# Nanobody substitutions against ketopantoate hydroxymethyltransferase

The target was a Paenibacillus protein annotated as ketopantoate hydroxymethyltransferase, or possibly one domain of it. The site spanned several strands and their neighboring loops.

Target sequence: MITTKYLQEVAAYTDRRIAKVTLNGSYDITTFTVKKVSTSTIELEYMIKAADINAVSLLQLKASNGDIISSNEVYIPVIADTVIKQFIEVKGV

Starting nanobody: QLQLVESGGGLVQAGGSMRLSCAASRNIDKDFEGWHRQAPGKQRELVAKIQGGYWMYADSVKGRFTISRDNTKNTVYLQMNSLKVEDTAVYYCAAFVIGQKTYYWGQGTQVTVSS

In silico complex, binder last:
């Protein structure tokens, strides 16, 4: 069984690698309202401004060098400013 | 195909709380499901939505509203606290089925917040 301490270290590393959210392949958000690790779970919170984008079809977490950390197809219509809360749990198999 | 049934609306005083429920006719835990609202004279707007590891909230309800899901009952809940008169609207449960690129809507439930 992968130890709890090791899972916490992987989560902390992953959190440090996350630098931005990229929407639809091109629109970057670098400001997080919440970006923290608790045990082996990464908690993220950020805002999508309606003035900037009308809909989100692809949501990626990226490192500063552009490495893709996660990539998800979504459908988020942005008629008003929208807060996204996201949890990433690091698990042993 | 997919049916969504809302319940829990009604009249409530400002500062009060109310819980809305949306029962889906089948499992949609991988599709987007949540709540939109439409006040008189305004466009229908997203209130809250949940899919997988994502929780989405309109900025206007952050910290006051909480969306949750019970997958054993195919039901999504909207807990609304610290209600304001501005929250008065028809609330619609909605699901976006990504594979079909189709929205399914409930009939709507009226929420009226009195001063």
């Amino acid at each position: 069984m992968i130890t709890t301490k090791y899972l916490q270290e992987v989560a902390a590393y992953t959190d440090r690698r996350i630098a931005k959210v990229t929407l639809n392949g091109s629109y970057d958000i670098t400001t997080f309202t919440v970006k923290k690790v608790s045990t082996s779970t990464i908690e993220l919170e950020y805002m999508i401004k309606a003035a900037d984008i009308n809909a989100v079809s692809l949501l990626q977490l990226k490192a500063s060098n552009g490495d893709i950390i996660s990539s998800n197809e979504v459908y988020i219509p942005v008629i008003a400013d929208t807060v996204i809360k996201q949890f990433i749990e690091v698990k042993g198999v | 195909q997919l049916q969504l049934v809302e319940s829990g609306g009604g009249l409530v005083q400002a500062g009060g709380s109310m819980r809305l429920s949306c029962a889906a006719s089948r499992n949609i835990d991988k599709d987007f499901e949540g709540w939109h609202r439409q006040a008189p004279g305004k466009q229908r707007e997203l209130v809250a939505k949940i899919q997988g590891g994502y929780w989405m909230y309109a900025d206007s309800v952050k910290g006051r509203f909480t969306i949750s899901r019970d997958n054993t009952k195919n039901t999504v809940y909207l807990q609304m606290n610290s209600l304001k008169v501005e929250d008065t609207a028809v609330y619609y449960c909605a699901a976006f089925v990504i594979g079909q690129k189709t929205y399914y809507w409930g009939q709507g439930t009226q929420v009226t917040v009195s001063s």

Residues are numbered sequentially along each chain, without an antibody numbering scheme. All structures and binding effects were computed rather than measured, and they may be mistaken. Each mutant was built on, and compared with, the best design so far, called the incumbent.

1. With lysine in place of Tyr57, in the binder's CDR2, the target was predicted to find a far looser partner. The tyrosine had lain against target Lys85 and shared a backbone hydrogen bond with Val83. The mutant could not be placed reliably, perhaps because it lost that packing and brought two positive charges together.

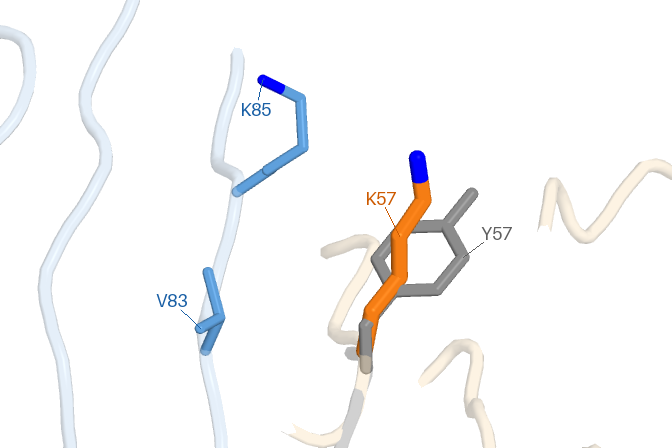
Lysine in place of Tyr57, overlaid on the earlier pose, with the old side chain gray, the new one orange, and target Val83 and Lys85 blue. Each close-up shows one of several predicted models, with close polar atoms joined by dashes; some don't hold up in repeat predictions, and the text doesn't count them.

2. The predicted outcome of threonine in place of Trp55, also in CDR2, was a large loss of binding. Tryptophan had paired its backbone with target Lys85 and rested against Phe87. No dependable binding arrangement emerged with threonine, which was probably too small to replace the rings.

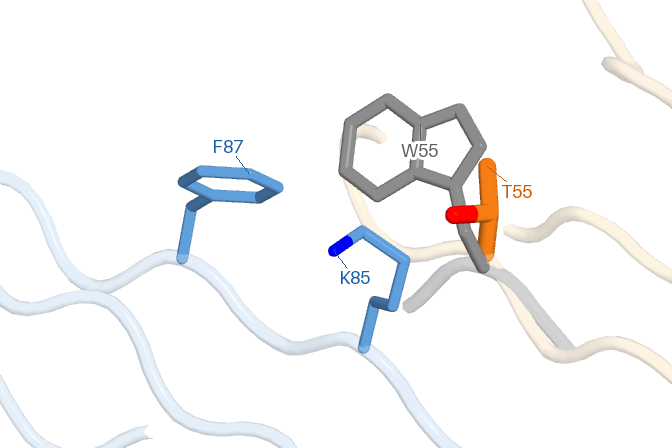
Threonine in place of Trp55, overlaid on the earlier pose beside target Lys85 and Phe87.

3. Here serine in place of Tyr57 sharply lowered predicted binding. Serine kept a hydroxyl but lacked the ring that had covered target Lys85, and the binder's position became uncertain. Charge repulsion alone therefore seemed unlikely to explain this position's sensitivity.

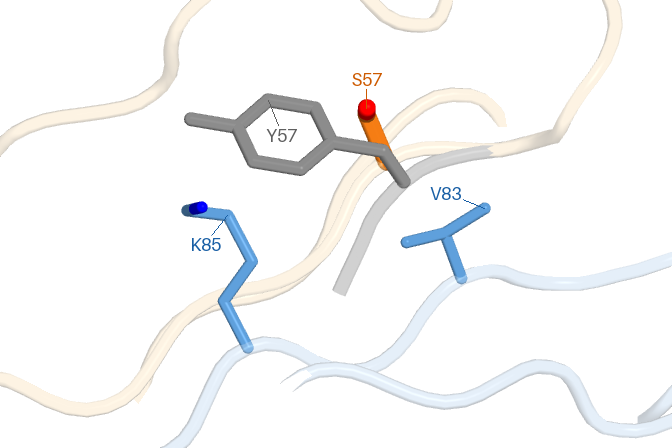
Serine in place of Tyr57, overlaid on the earlier pose beside target Val83 and Lys85.

4. Putting asparagine in place of Tyr57 made the binder a looser partner in the prediction. The setback was milder than with lysine or serine, but again no trustworthy pose remained. All three results suggested that the ring against target Lys85 supported the backbone pairing with Val83.

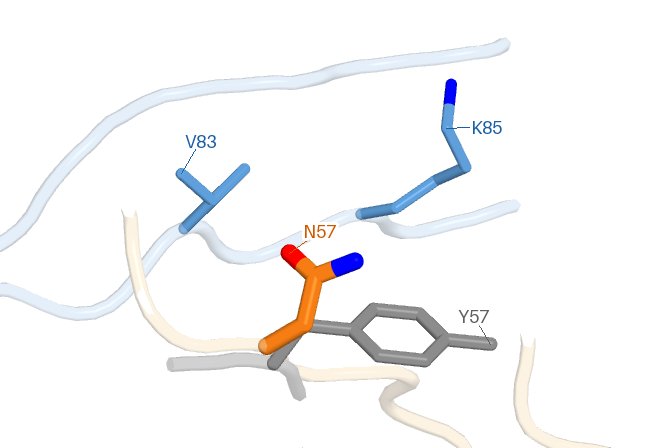
Asparagine in place of Tyr57, with target Val83 and Lys85.

5. The computed outcome of methionine in place of Phe32, in CDR1, was a loss of binding. Phenylalanine had pressed against Val74 and Tyr75 in a target loop. Methionine, though also hydrophobic, left the docking unresolved, hinting that a flat, rigid ring suited this surface better.

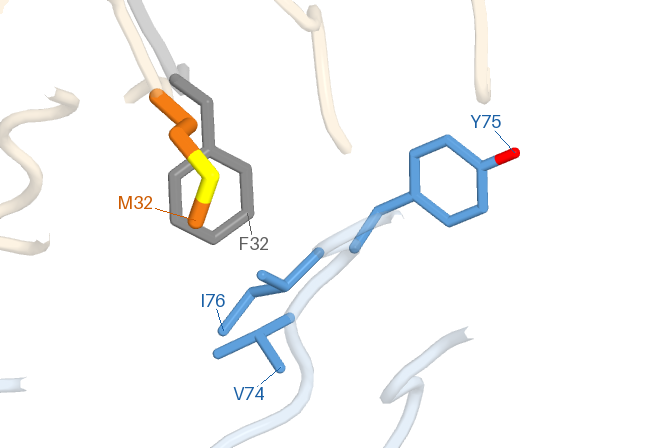
Methionine in place of Phe32, with target Val74, Tyr75 and Ile76.

6. Here phenylalanine in place of Tyr54, in CDR2, greatly raised predicted binding, and the mutant became the incumbent. Tyrosine had touched target Leu59, Asn72 and Gln86, hydrogen bonding to the latter two. Phenylalanine gave up those bonds, kept the packing and also reached Ile84. Burying the hydroxyl in this partly greasy spot may have cost more than its bonds repaid.

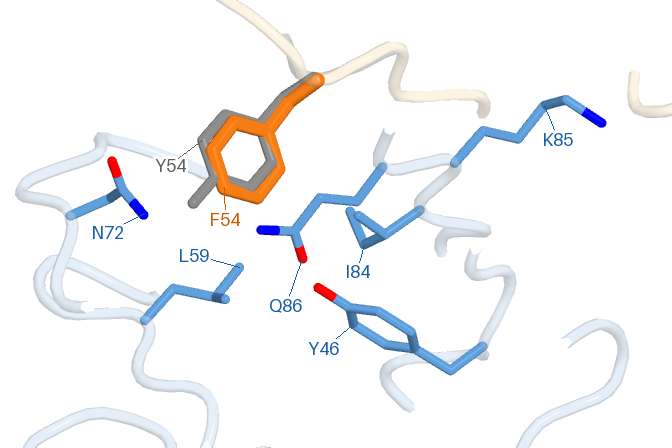
Phenylalanine in place of Tyr54, with target Leu59, Asn72, Ile84 and Gln86.

7. With histidine in place of Gln51, in CDR2, the target was expected to find a looser partner. Glutamine had hydrogen bonded to the backbone of target Glu73 and leaned on Val74. Histidine held no consistent contact, possibly because its stiff ring could not reproduce the amide's reach.

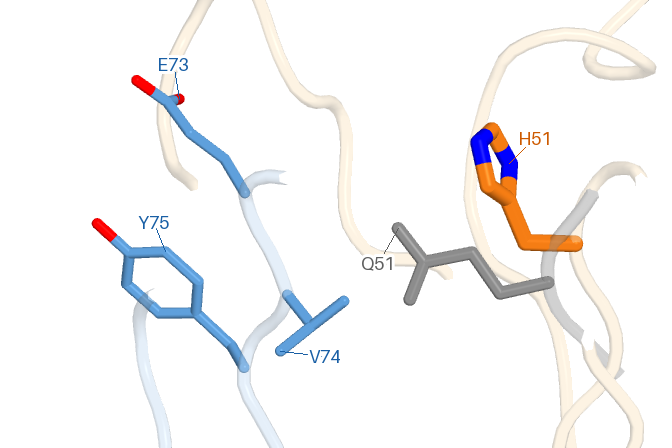
Histidine in place of Gln51, with target Glu73, Val74 and Tyr75.

8. The modelled outcome of asparagine in place of Gly53, in CDR2, was a gain in binding, and the substitution was carried forward. Glycine had offered only a backbone hydrogen bond to target Phe87. Asparagine preserved it, added another bond to that residue's backbone and nestled against it, plausibly securing this end of the paired strands.

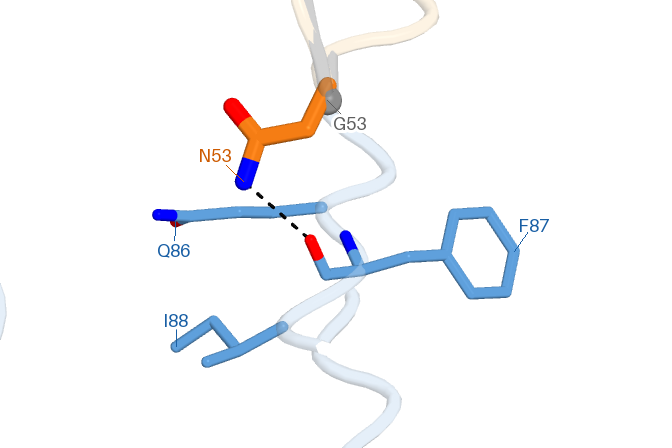
Asparagine in place of Gly53, with target Gln86, Phe87 and Ile88.

9. Here phenylalanine in place of Trp55 lowered computed binding. Both the backbone bond to target Lys85 and the packing against Phe87 survived, so the contacts did not explain the drop. Tryptophan's broader surface may have mattered.

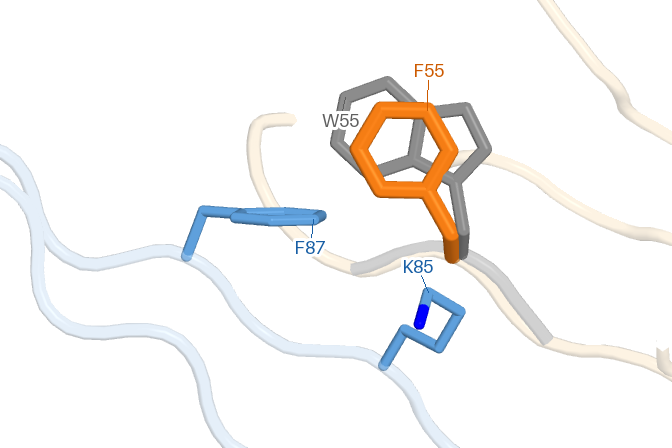
Phenylalanine in place of Trp55, with target Lys85 and Phe87.

10. With isoleucine in place of Phe54, the binder was predicted to be an essentially unchanged partner, and the incumbent stayed. Isoleucine lost touch with target Leu59 but still met Asn72 and Gln86. A bulky hydrophobic side chain apparently sufficed here, even without a ring.

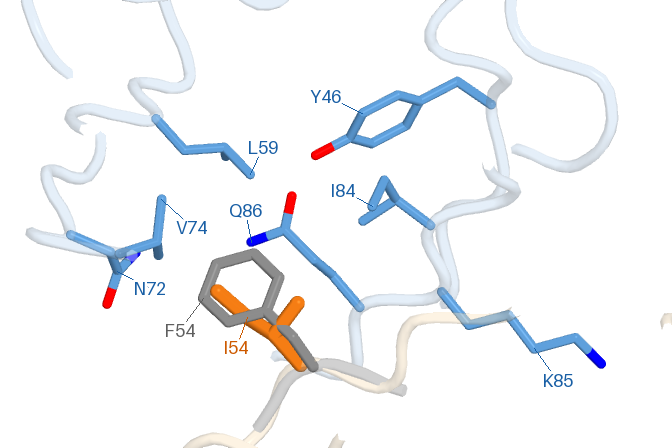
Isoleucine in place of Phe54, with target Leu59, Asn72 and Gln86.

11. The predicted outcome of lysine in place of Tyr103, in CDR3, was no real change in binding, and it was not kept. Tyrosine had sat against target Tyr75, which lysine only grazed, while binder Phe54 picked up target Val74. The contact from position 103 seemed to contribute little.

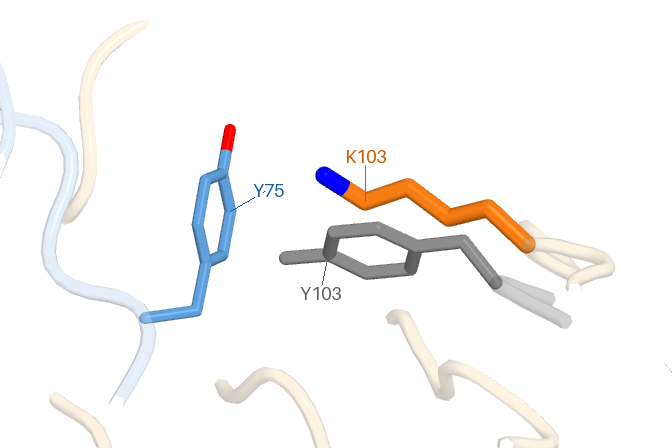
Lysine in place of Tyr103, with target Tyr75.

12. Here asparagine in place of Phe54 steeply lowered modelled binding. The ring had fitted against target Leu59, Asn72 and Gln86, whereas the mutant had no convincing placement. A small polar amide presumably could not supply the hydrophobic bulk of phenylalanine or isoleucine.

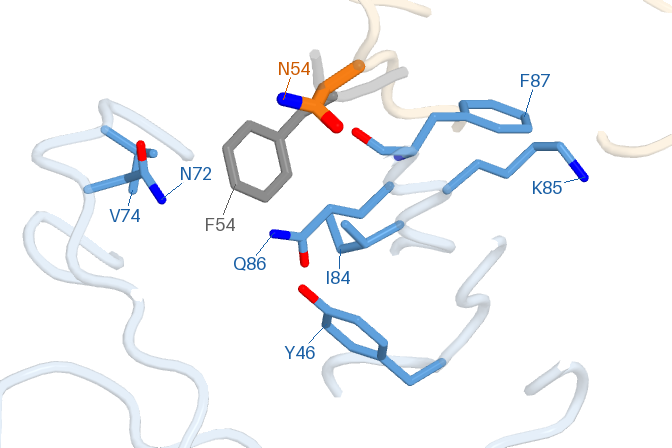
Asparagine in place of Phe54, overlaid on the earlier pose near target Asn72, Val74, Ile84 and Gln86.

13. Putting lysine in place of Gln51 gave the target a much looser predicted partner. Glutamine had bonded to the backbone of target Glu73 and Tyr75 and touched Val74. Lysine made no lasting contact, although binder Phe32 now met Val74. An amide can both donate and accept hydrogen bonds, which may be why it suited this stretch of backbone.

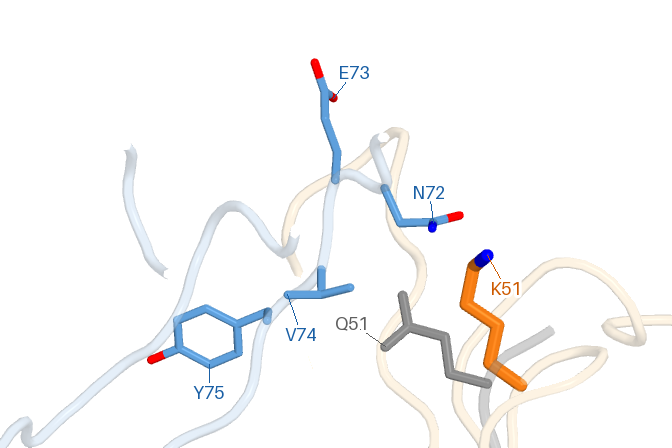
Lysine in place of Gln51, with target Glu73, Val74 and Tyr75.

14. The computed outcome of leucine in place of Lys49, in CDR2, was a large loss of binding. Lysine had hydrogen bonded to the backbone of target Tyr75, whereas leucine merely brushed Ile76. The binder shifted: its Phe32 gained target Val74, its Gln51 lost that contact, and its Asn53 lost the bonds to target Phe87. The lysine probably helped hold the whole interface in register.

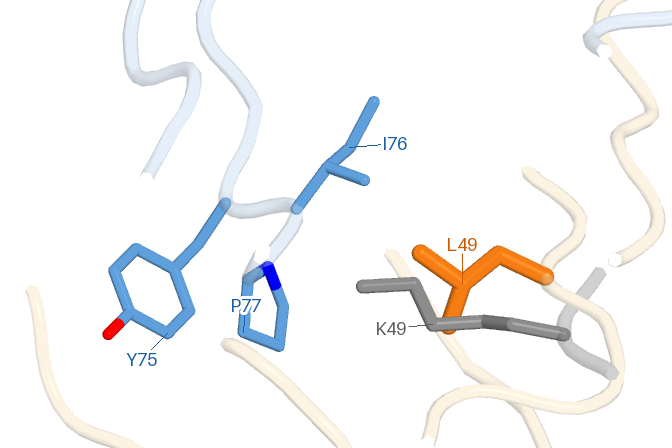
Leucine in place of Lys49, with target Tyr75, Ile76 and Pro77.

15. Here tyrosine in place of Phe54, a return to the starting residue, lowered predicted binding. Hydrogen bonds to target Asn72 and Gln86 returned and the ring also touched Val74, but binder Asn53 stopped packing against target Phe87. Once more, the hydroxyl seemed not to pay its way.

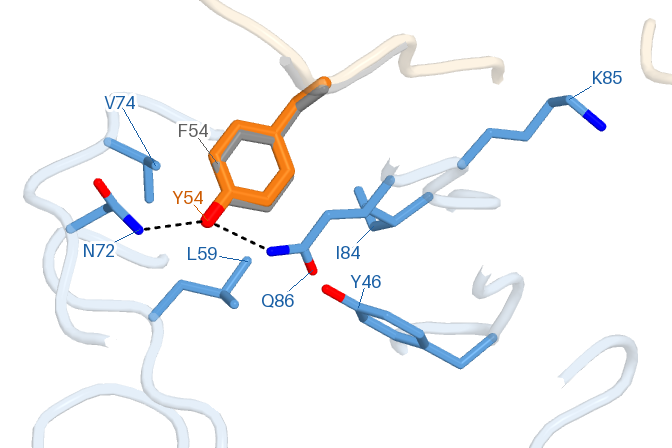
Tyrosine in place of Phe54, with target Leu59, Asn72, Val74 and Gln86.

16. With methionine in place of Phe96, in CDR3, the target was predicted to find a tighter partner, and this mutant became the incumbent. Phe96 had touched target Tyr75 in the starting design but by now had no stable contact, and methionine made none either. Binder Phe54 gained contact with target Val74, so the benefit may have been indirect, though its cause remained unclear.

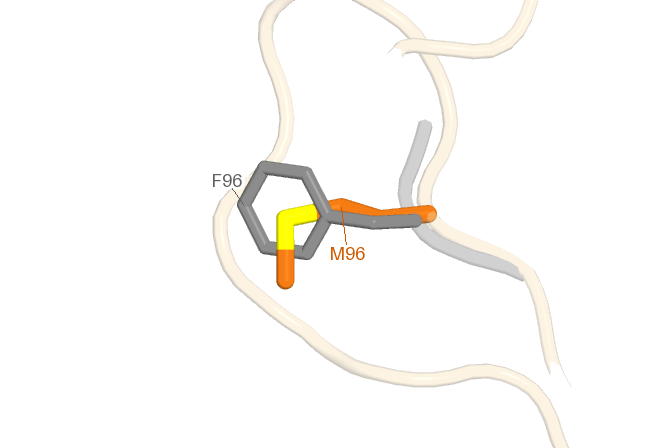
Methionine in place of Phe96, with no target residue near enough to draw.

17. The expected outcome of histidine in place of Phe54 was a severe loss of binding. Phenylalanine had been nested among target Leu59, Asn72, Val74, Ile84 and Gln86, while histidine yielded no reliable complex. Its ring was likely too polar for those surroundings.

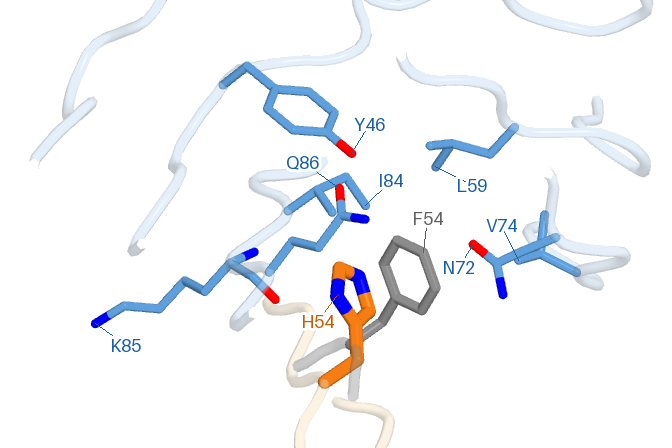
Histidine in place of Phe54, overlaid on the earlier pose among target Leu59, Asn72, Val74, Ile84 and Gln86.

18. Here aspartate in place of Trp55 greatly lowered computed binding. The backbone bond to target Lys85 persisted, but the packing against Phe87 vanished and no salt bridge to Lys85 appeared. Binder Glu45 also lost target Ile79, and binder Gln51 lost its bond to target Tyr75, suggesting that removing the large rings loosened other parts of the interface.

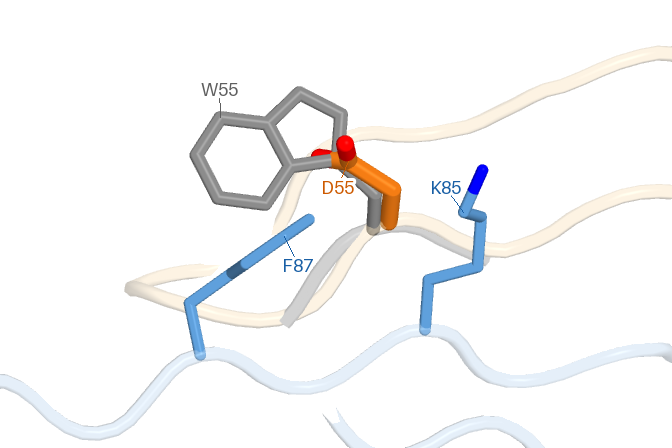
Aspartate in place of Trp55, with target Lys85 and Phe87.

The best design overall was mutant 16, which combined phenylalanine in place of Tyr54, asparagine in place of Gly53 and methionine in place of Phe96. Its predicted binding was far better than the starting nanobody's, and its interface was modelled with confidence.

Final nanobody: QLQLVESGGGLVQAGGSMRLSCAASRNIDKDFEGWHRQAPGKQRELVAKIQGNFWMYADSVKGRFTISRDNTKNTVYLQMNSLKVEDTAVYYCAAMVIGQKTYYWGQGTQVTVSS

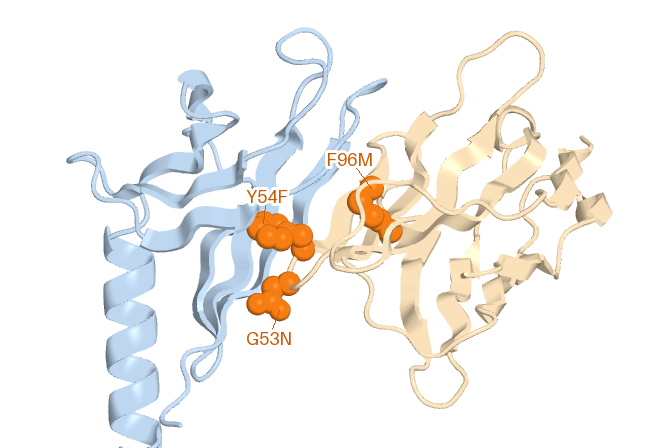
The final complex, with the target pale blue, the binder pale orange and the side chains that differ from the start as orange spheres.

Against this target, the predictions favored a CDR2 that ran alongside a target strand, with binder positions 53, 55 and 57 bonded backbone to backbone with target Phe87, Lys85 and Val83. Asparagine was preferred to glycine at 53, and the large aromatics did best at the others: tryptophan at 55 and tyrosine at 57. Position 54 called for hydrophobic bulk, from phenylalanine or, about equally, isoleucine.

Along target Glu73 to Tyr75, the predictions favored binder Lys49 and Gln51 for hydrogen bonds to the backbone, and Phe32 for packing. In CDR3, methionine was preferred at 96, and 103 tolerated lysine. Binder Met56 and Asp59 added contacts, and binder Lys62 formed a salt bridge with target Glu45, but none of these was varied. The changes to avoid, by these predictions, were polar groups at 54, smaller or charged side chains at 55 and 57, methionine at 32, and replacements at 49 or 51 that gave up their bonds to the target's backbone.